User: The target is an Hpt domain-containing protein from Spirochaetales.

Target sequence: MEKHTLNIENGLEMMGGDSELYCELIEEFLNTGDINIEELTNLAKTNNYEKAASKVHRIKGSSAAIGGERLQEICAQAEAIFRRKTDGDPIILLPEIDKRYKEFVAELKKALEKLK

Starting nanobody: DVQLQESGGGLVQAGGSLRLSCAASGSISDLWLLGWWRQAPGKEREFVARIFVSGRTALADSVKGRFTISIDSAENTLALQMNRLKPEDTAVYYCFAIDGGAYWGQGTQVTVSS

Predicted starting complex, target first:
Amino acid sequence: MEKHTLNIENGLEMMGGDSELYCELIEEFLNTGDINIEELTNLAKTNNYEKAASKVHRIKGSSAAIGGERLQEICAQAEAIFRRKTDGDPIILLPEIDKRYKEFVAELKKALEKLK
Amino acid sequence: DVQLQESGGGLVQAGGSLRLSCAASGSISDLWLLGWWRQAPGKEREFVARIFVSGRTALADSVKGRFTISIDSAENTLALQMNRLKPEDTAVYYCFAIDGGAYWGQGTQVTVSS
């Protein structure tokens, strides 16, 4: 199945159709959903995988809750590598995480205008 | 999956206080949002209070100034302090959490007598 940058319908459905809650979740994400690619890169290079995993986990969970399927997907892959559950170099994933994050933020801002 | 269990419900006279707690199966600090909803007999479930892991809170207008939501990291619990209770606060109170998906507890009964 194709993954969406923002799946509003599924995000609203998970919140029981509560558009006020959904908008508040979006606002919290925009206010605090902070991906710092330089920080993640440094943590990976210095083998601080537990800290990197924790940061990526937060973004994975919050993006999933509001319908950010593509960001959720790439963050889940990175988290698995940082937690040593799969093999790989997580630094390779960071540019794609940054790209999907920026796309998601743009879609979230549009969604707030429509829903408010 | 996150499992949630409420406690602290009971019978209290109007004007009284109760403190509800919600225990989570994992570390509560790993969850993005926690909160409380309630459902009175014959009514739809309604929002009561929520708290983001960042510390930012929201409360329903009907409970502002009377209820306080907090996270107790040492006890790994979400709390709802309910003061100046009214008969209209009578309901089953549900804990909920958001981290990827939405998760609900089984509920605890709060009954406020006049």
């Amino acid at each position: 199945m194709e993954k969406h940058t923002l799946n509003i319908e599924n995000g609203l459905e998970m919140m029981g159709g509560d558009s006020e809650l959904y908008c508040e979740l979006i606002e919290e994400f925009l206010n605090t959903g902070d991906i710092n690619i330089e920080e993640l890169t440094n943590l990976a290079k210095t083998n601080n995988y537990e800290k990197a995993a924790s940061k990526v986990h937060r973004i994975k969970g919050s993006s999933a809750a509001i319908g950010g399927e593509r960001l959720q997907e790439i963050c889940a892959q990175a988290e698995a590598i940082f937690r040593r559950k799969t093999d790989g170099d997580p630094i390779i994933l960071l540019p794609e995480i940054d790209k999907r994050y920026k796309e998601f933020v743009a879609e979230l801002k549009k969604a707030l205008e429509k829903l408010k | 999956d996150v499992q949630l269990q409420e406690s602290g419900g009971g019978l209290v006279q109007a004007g009284g206080s109760l403190r509800l707690s919600c225990a989570a199966s994992g570390s509560i600090s790993d969850l993005w949002l926690l909160g409380w909803w309630r459902q009175a007999p014959g009514k739809e479930r309604e929002f009561v209070a929520r708290i983001f892991v960042s510390g930012r809170t929201a409360l329903a207008d009907s409970v502002k100034g009377r209820f306080t939501i907090s996270i107790d990291s040492a006890e790994n619990t979400l709390a709802l302090q309910m003061n100046r209770l009214k008969p209209e606060d009578t309901a089953v109170y549900y804990c909920f959490a958001i981290d990827g998906g939405a998760y609900w507890g089984q509920g605890t009964q709060v009954t406020v007598s006049s």

All structures and binding outcomes here are computed rather than measured.

The first step swaps the binder's Val53, which rests against target Arg58. What does p.Val53Trp do?

Advisor: Predicted affinity falls, so the starting design remains the reference, the best design so far. Tryptophan meets the same arginine, suggesting that its extra bulk adds nothing useful in this part of CDR2.

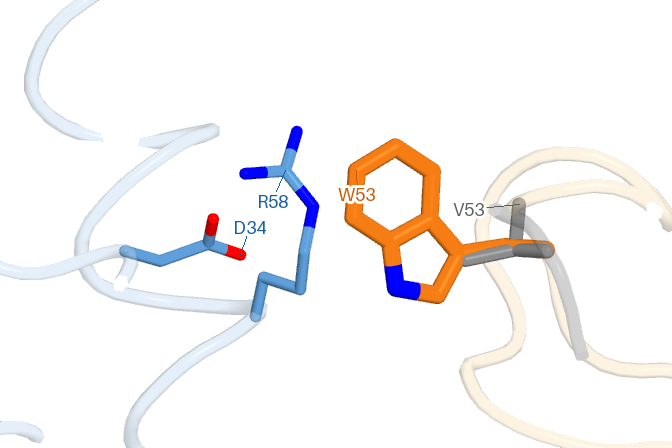
The swap p.Val53Trp, with the old side chain gray, the new one orange, and target Asp34 and Arg58 blue. Throughout, dashed lines are the polar contacts of just the one model drawn; the text counts only contacts that most of the models share.

User: What about p.Trp32Arg? This CDR1 tryptophan lies against target Leu25, Glu28, Phe29, Ser62, Ala65 and Ile66.

Advisor: The modelled interface deteriorates sharply. No reliable binding arrangement emerges, probably because a charged, flexible side chain cannot replace a broad ring on this largely nonpolar patch.

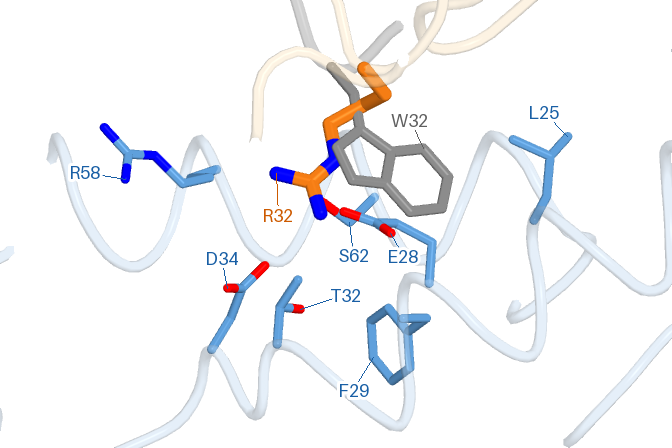
The swap p.Trp32Arg, with target residues including Leu25, Glu28, Phe29 and Ser62.

User: And p.Trp32Phe + p.Ala58Arg? Trp32 covers that patch, while binder Ala58 in CDR2 only grazes target Glu24.

Advisor: The pair underperforms in silico. The new arginine forms salt bridges with target Asp18, Glu20 and Glu24, but phenylalanine loses target Leu25, Phe29 and Ile66, and a CDR3 backbone hydrogen bond disappears. Those losses may outweigh the added charge pairing.

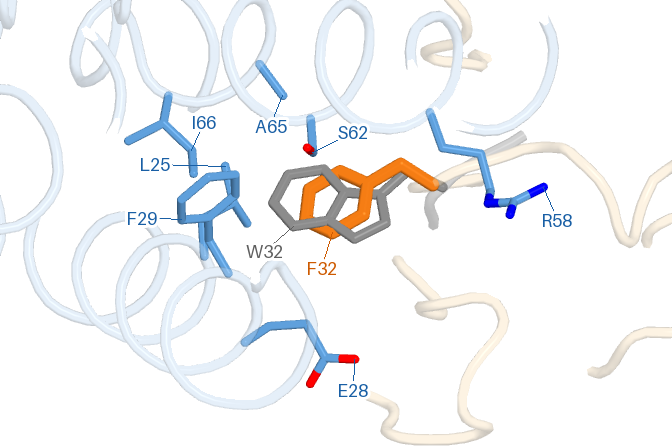
The swap p.Trp32Phe, with target residues including Leu25, Phe29 and Ile66.

User: Next is p.Phe52Thr + p.Arg56Ser in CDR2. Phe52 leans on target Leu25 and Glu28, and Arg56 forms a salt bridge with that glutamate.

Advisor: Predicted affinity falls steeply. Both new residues hydrogen-bond to target Glu28, but the binder shifts and its Trp32 loses part of its patch. Small polar groups seem unable to hold the original arrangement.

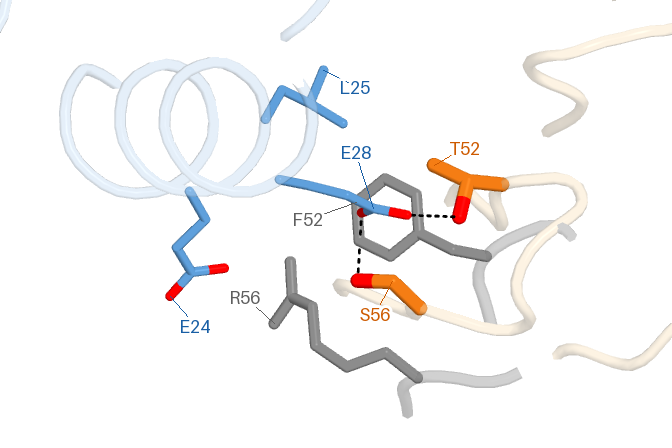
The swaps p.Phe52Thr + p.Arg56Ser beside target Glu24, Leu25 and Glu28.

User: What if p.Phe52Val alone replaces the ring over target Leu25 and Glu28?

Advisor: That is far inferior by the score. The binder cannot be placed with confidence, which suggests that this site needs the ring's size and shape as well as nonpolar character.

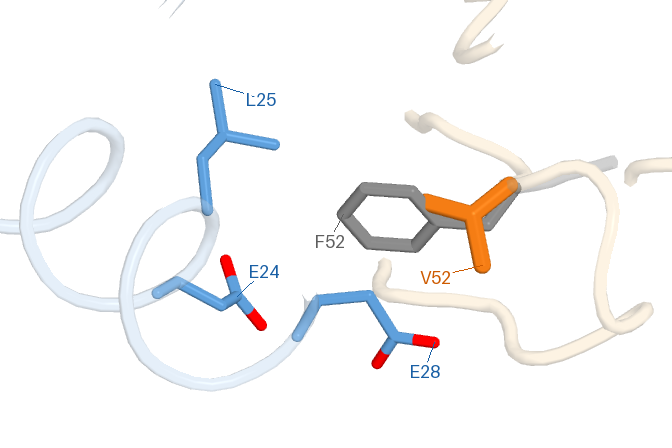
The swap p.Phe52Val beside target Glu24, Leu25 and Glu28.

User: How does p.Gly101Arg + p.Ala102Arg fare in CDR3? Gly101 has no consistent partner, and Ala102 brushes target Met14 and Met15.

Advisor: It is predicted to boost binding and becomes the reference. Arg102 hydrogen-bonds to the backbone of target Met14 and lies along Met15, while Arg101 finds no lasting contact. The Arg102 contacts offer a plausible explanation, though neither swap is tested alone.

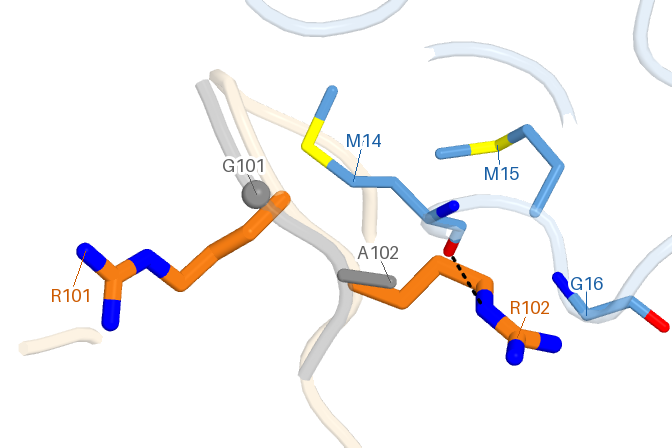
The swaps p.Gly101Arg + p.Ala102Arg with target Met14, Met15 and Gly16.

User: Also in CDR3, Asp99 hydrogen-bonds to target His57. What follows from p.Asp99Phe?

Advisor: The modelled interface improves, and the swap is carried forward. The ring spreads over target His57, Arg58 and Gly61, and binder Leu33 now meets target Leu25. Covering this helical surface appears more valuable than the old hydrogen bond.

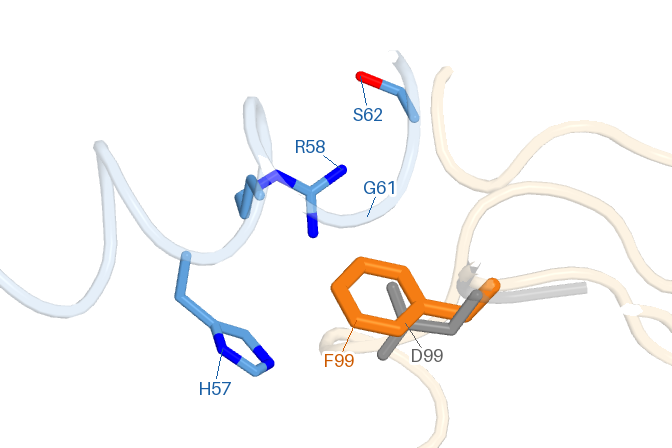
The swap p.Asp99Phe with target His57, Arg58, Gly61 and Ser62.

User: Consider p.Phe52His + p.Arg102His. Phe52 now touches target Glu24, Leu25 and Glu28, and Arg102 holds target Met14 and Met15.

Advisor: This underperforms badly in silico, with no dependable placement on the target. Histidine is more polar than phenylalanine and shorter than arginine, so either swap could be responsible.

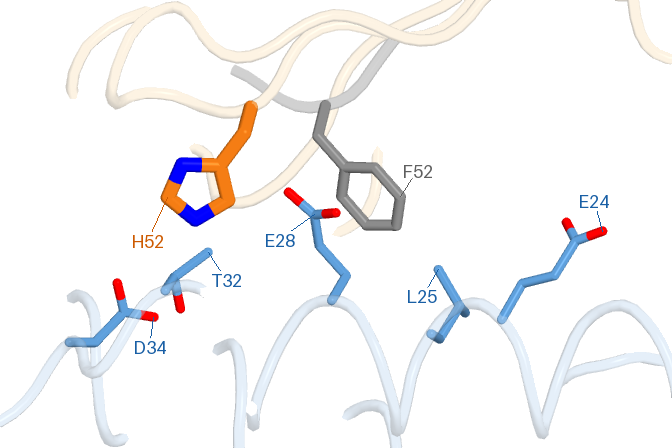
The swap p.Phe52His, with target residues including Glu24, Leu25 and Glu28.

User: What does p.Trp32Phe do by itself, where tryptophan covers the patch around target Phe29 and Ile66?

Advisor: It is predicted to diminish binding. Phenylalanine retains target Leu25, Glu28, Ser62 and Ala65 but misses Phe29 and Ile66. The larger indole ring is probably needed to span the whole patch.

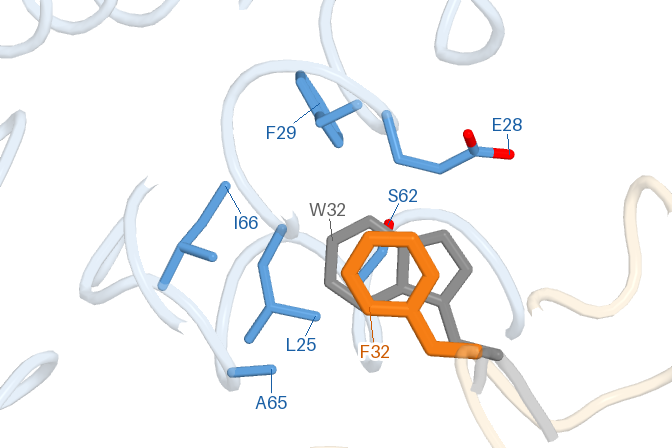
The swap p.Trp32Phe, with target residues including Phe29, Ala65 and Ile66.

User: And p.Phe99Leu, replacing the ring on target His57, Arg58 and Gly61?

Advisor: Leucine is inferior by the score. It keeps target His57 and Gly61 but loses Arg58, so a broad, flat side chain may fit this surface better.

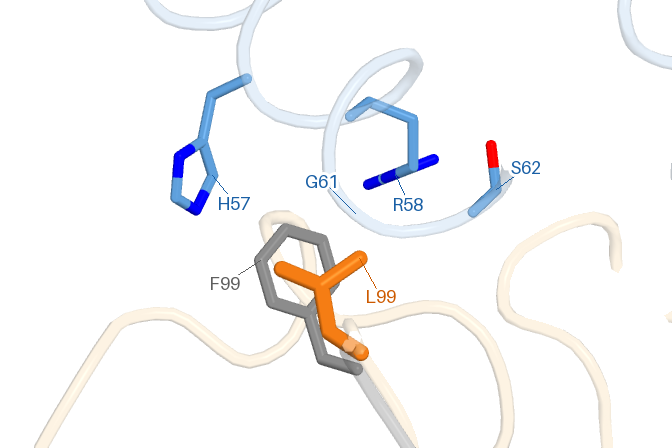
The swap p.Phe99Leu with target His57, Arg58, Gly61 and Ser62.

User: The next step is p.Asp30Ser + p.Arg50Ser. Asp30 in CDR1 skims target Arg58, and Arg50 in CDR2 forms a salt bridge with target Glu24.

Advisor: Predicted affinity falls a long way. Neither serine keeps a stable contact. The lost salt bridge is a likely cause, although removing Asp30 may contribute.

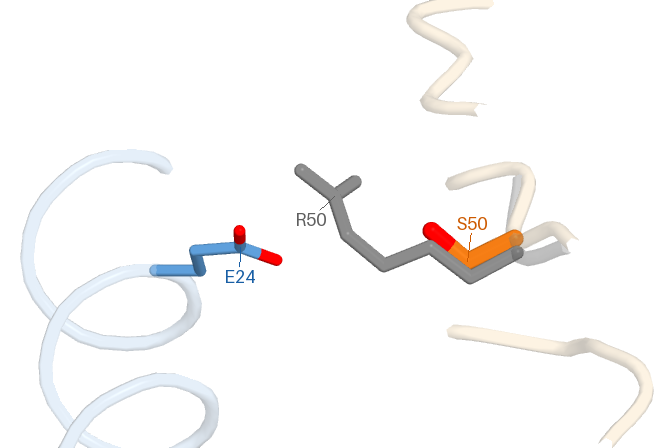
The swap p.Arg50Ser with target Glu24.

User: What happens with p.Arg50Lys at that same bridge to target Glu24?

Advisor: The score is essentially level, so the reference keeps arginine. Lysine preserves the bridge, while binder Arg102 moves its hydrogen bond to the backbone of target Met15. Positive charge seems to be what counts at position 50.

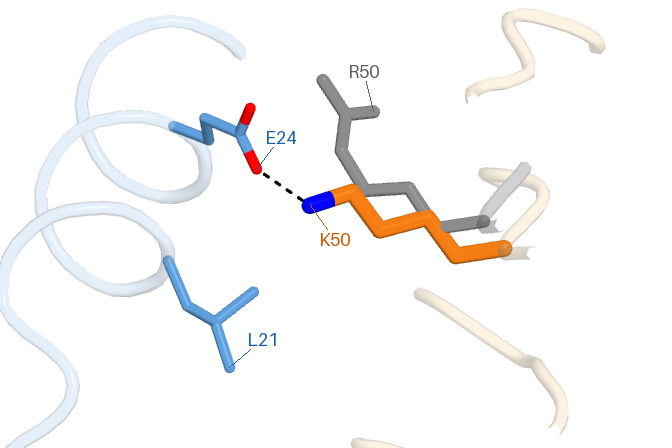
The swap p.Arg50Lys with target Leu21 and Glu24.

User: How about p.Phe52Leu + p.Val53Glu? Phe52 sits against target Glu24, Leu25 and Glu28, while Val53 now only grazes target Arg58.

Advisor: The modelled interface deteriorates markedly. Glu53 gains a salt bridge to target Arg58, but Leu52 misses target Glu24, and binder Trp32 and Ile98 both lose contacts. Phe52 may help seat its neighbors, though this pair cannot establish that.

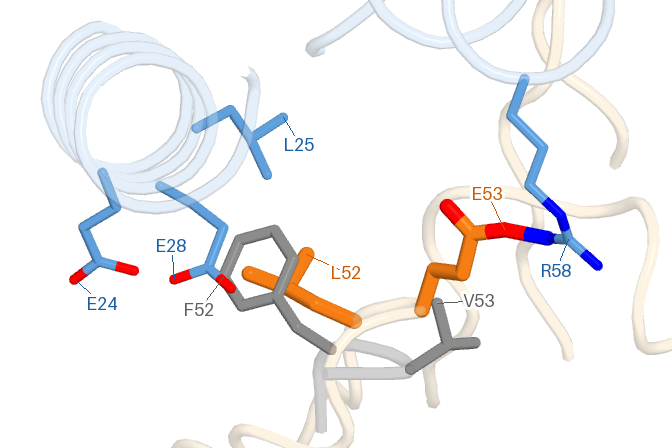
The swaps p.Phe52Leu + p.Val53Glu with target Glu24, Leu25, Glu28 and Arg58.

User: Then comes p.Arg56Ser + p.Gly100Met. Arg56 pairs with target Glu28, and Gly100 in CDR3 shares a backbone hydrogen bond with target Gly61.

Advisor: Predicted affinity hardly moves, and the reference stands. Ser56 gives up the salt bridge, while Met100 keeps the backbone bond and settles against target Gly61 and Ala64. A loss and a gain may cancel, or both may be minor.

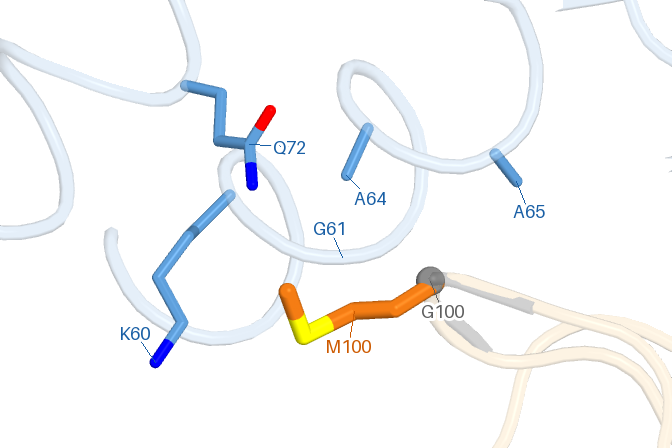
The swap p.Gly100Met, with target residues including Gly61 and Ala64.

User: What of p.Leu31Phe + p.Phe99Gly? Leu31 in CDR1 just reaches target Arg58, and Phe99 covers target His57, Arg58 and Gly61.

Advisor: Together they are predicted to diminish binding greatly. Phe31 has no regular partner, Gly99 makes only glancing contact, and the backbone bond from binder Gly100 is lost. Glycine probably both uncovers the surface and loosens the loop.

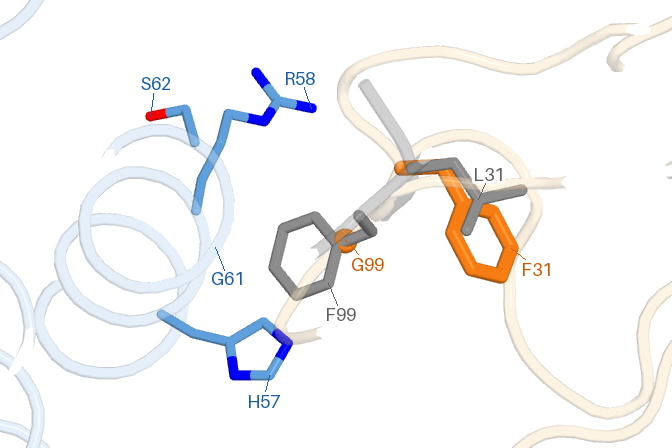
The swaps p.Leu31Phe + p.Phe99Gly with target His57, Arg58, Gly61 and Ser62.

User: And p.Arg50Asn + p.Val53Trp, at the bridge to target Glu24 and the light contact with target Arg58?

Advisor: The pair is much inferior by the score. Asn50 only skims target Leu21 and Glu24, and Trp53 scarcely reaches target Thr32 and Arg58. Tryptophan was already unfavorable alone, and losing the positive charge likely adds to the cost.

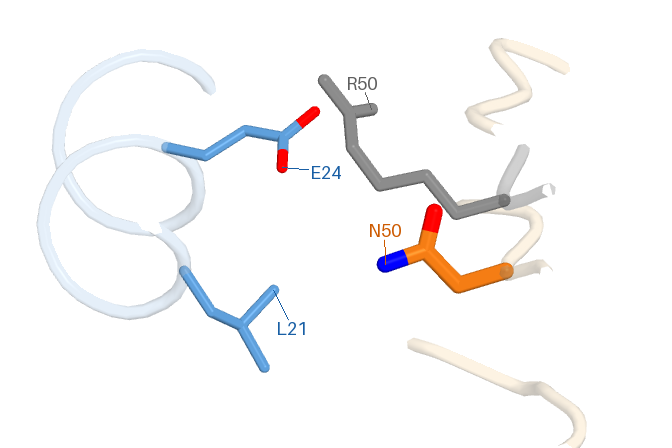
The swap p.Arg50Asn with target Leu21 and Glu24.

User: What does p.Val53Asn + p.Ala58Arg give? Val53 brushes target Arg58, and the binder's own Ala58 has no consistent partner.

Advisor: It outperforms the reference in silico and takes its place. Binder Arg58 lies against target Glu24 and forms a salt bridge with it, while Asn53 makes no lasting contact. Target Arg58 now pairs with binder Asp30, leaving binder Ser29 and Phe99. The added charge pairing may explain the gain, but neither swap is isolated.

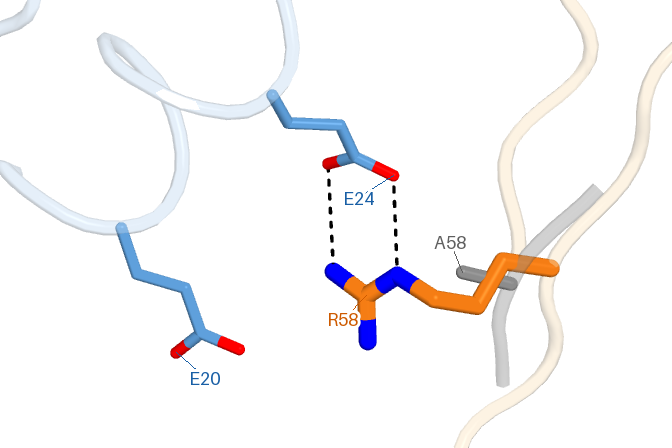
The swap p.Ala58Arg with target Glu20 and Glu24.

User: Ser29 in CDR1 now only grazes target Arg58. What does p.Ser29Met change?

Advisor: Predicted affinity stays about the same, so serine remains. Methionine touches that arginine just as lightly, and contacts gained elsewhere bring no evident benefit.

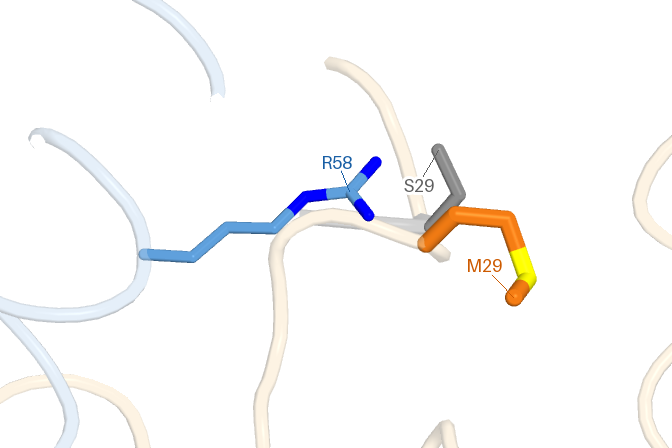
The swap p.Ser29Met with target Arg58.

User: Which design is best overall?

Advisor: The one carrying p.Val53Asn + p.Ala58Arg + p.Asp99Phe + p.Gly101Arg + p.Ala102Arg. It is far superior to the start by the score, and its interface is confidently predicted.

Its sequence: DVQLQESGGGLVQAGGSLRLSCAASGSISDLWLLGWWRQAPGKEREFVARIFNSGRTRLADSVKGRFTISIDSAENTLALQMNRLKPEDTAVYYCFAIFGRRYWGQGTQVTVSS

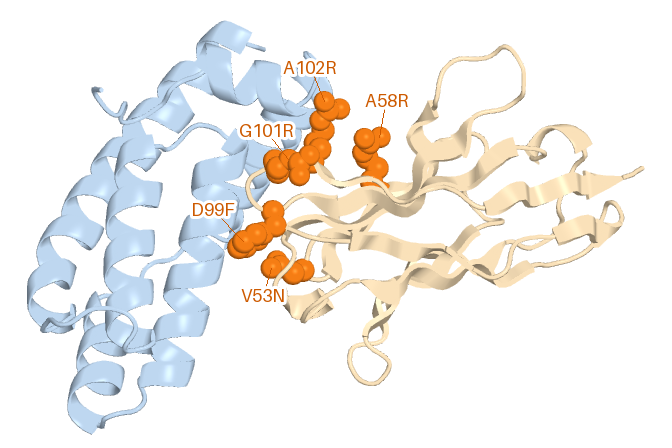
The final complex, with the target pale blue, the binder pale orange, and side chains that differ from the start as orange spheres.

User: What does this target want from a binder?

Advisor: The predictions favor aromatic rings against its helices: binder Trp32 across the patch containing target Leu25, Phe29 and Ile66, Phe52 over target Leu25 and Glu28, and Phe99 over target His57 and Gly61.

Around these rings, they favor positive charge facing the acidic helix, with arginine or lysine at binder position 50 pairing with target Glu24. The best design also directs binder Arg58 to that glutamate, and Ser54 and Arg56 to target Glu28. In CDR3, Ile98 supplies nonpolar contact, Gly100 bonds to the backbone of target Gly61, and Arg102 reaches target Met14 and Met15.

The predictions argue against shrinking any of the three rings, removing the charge at binder position 50, or putting tryptophan at 53. New salt bridges do not rescue the modelled designs that give up Trp32 or Phe52.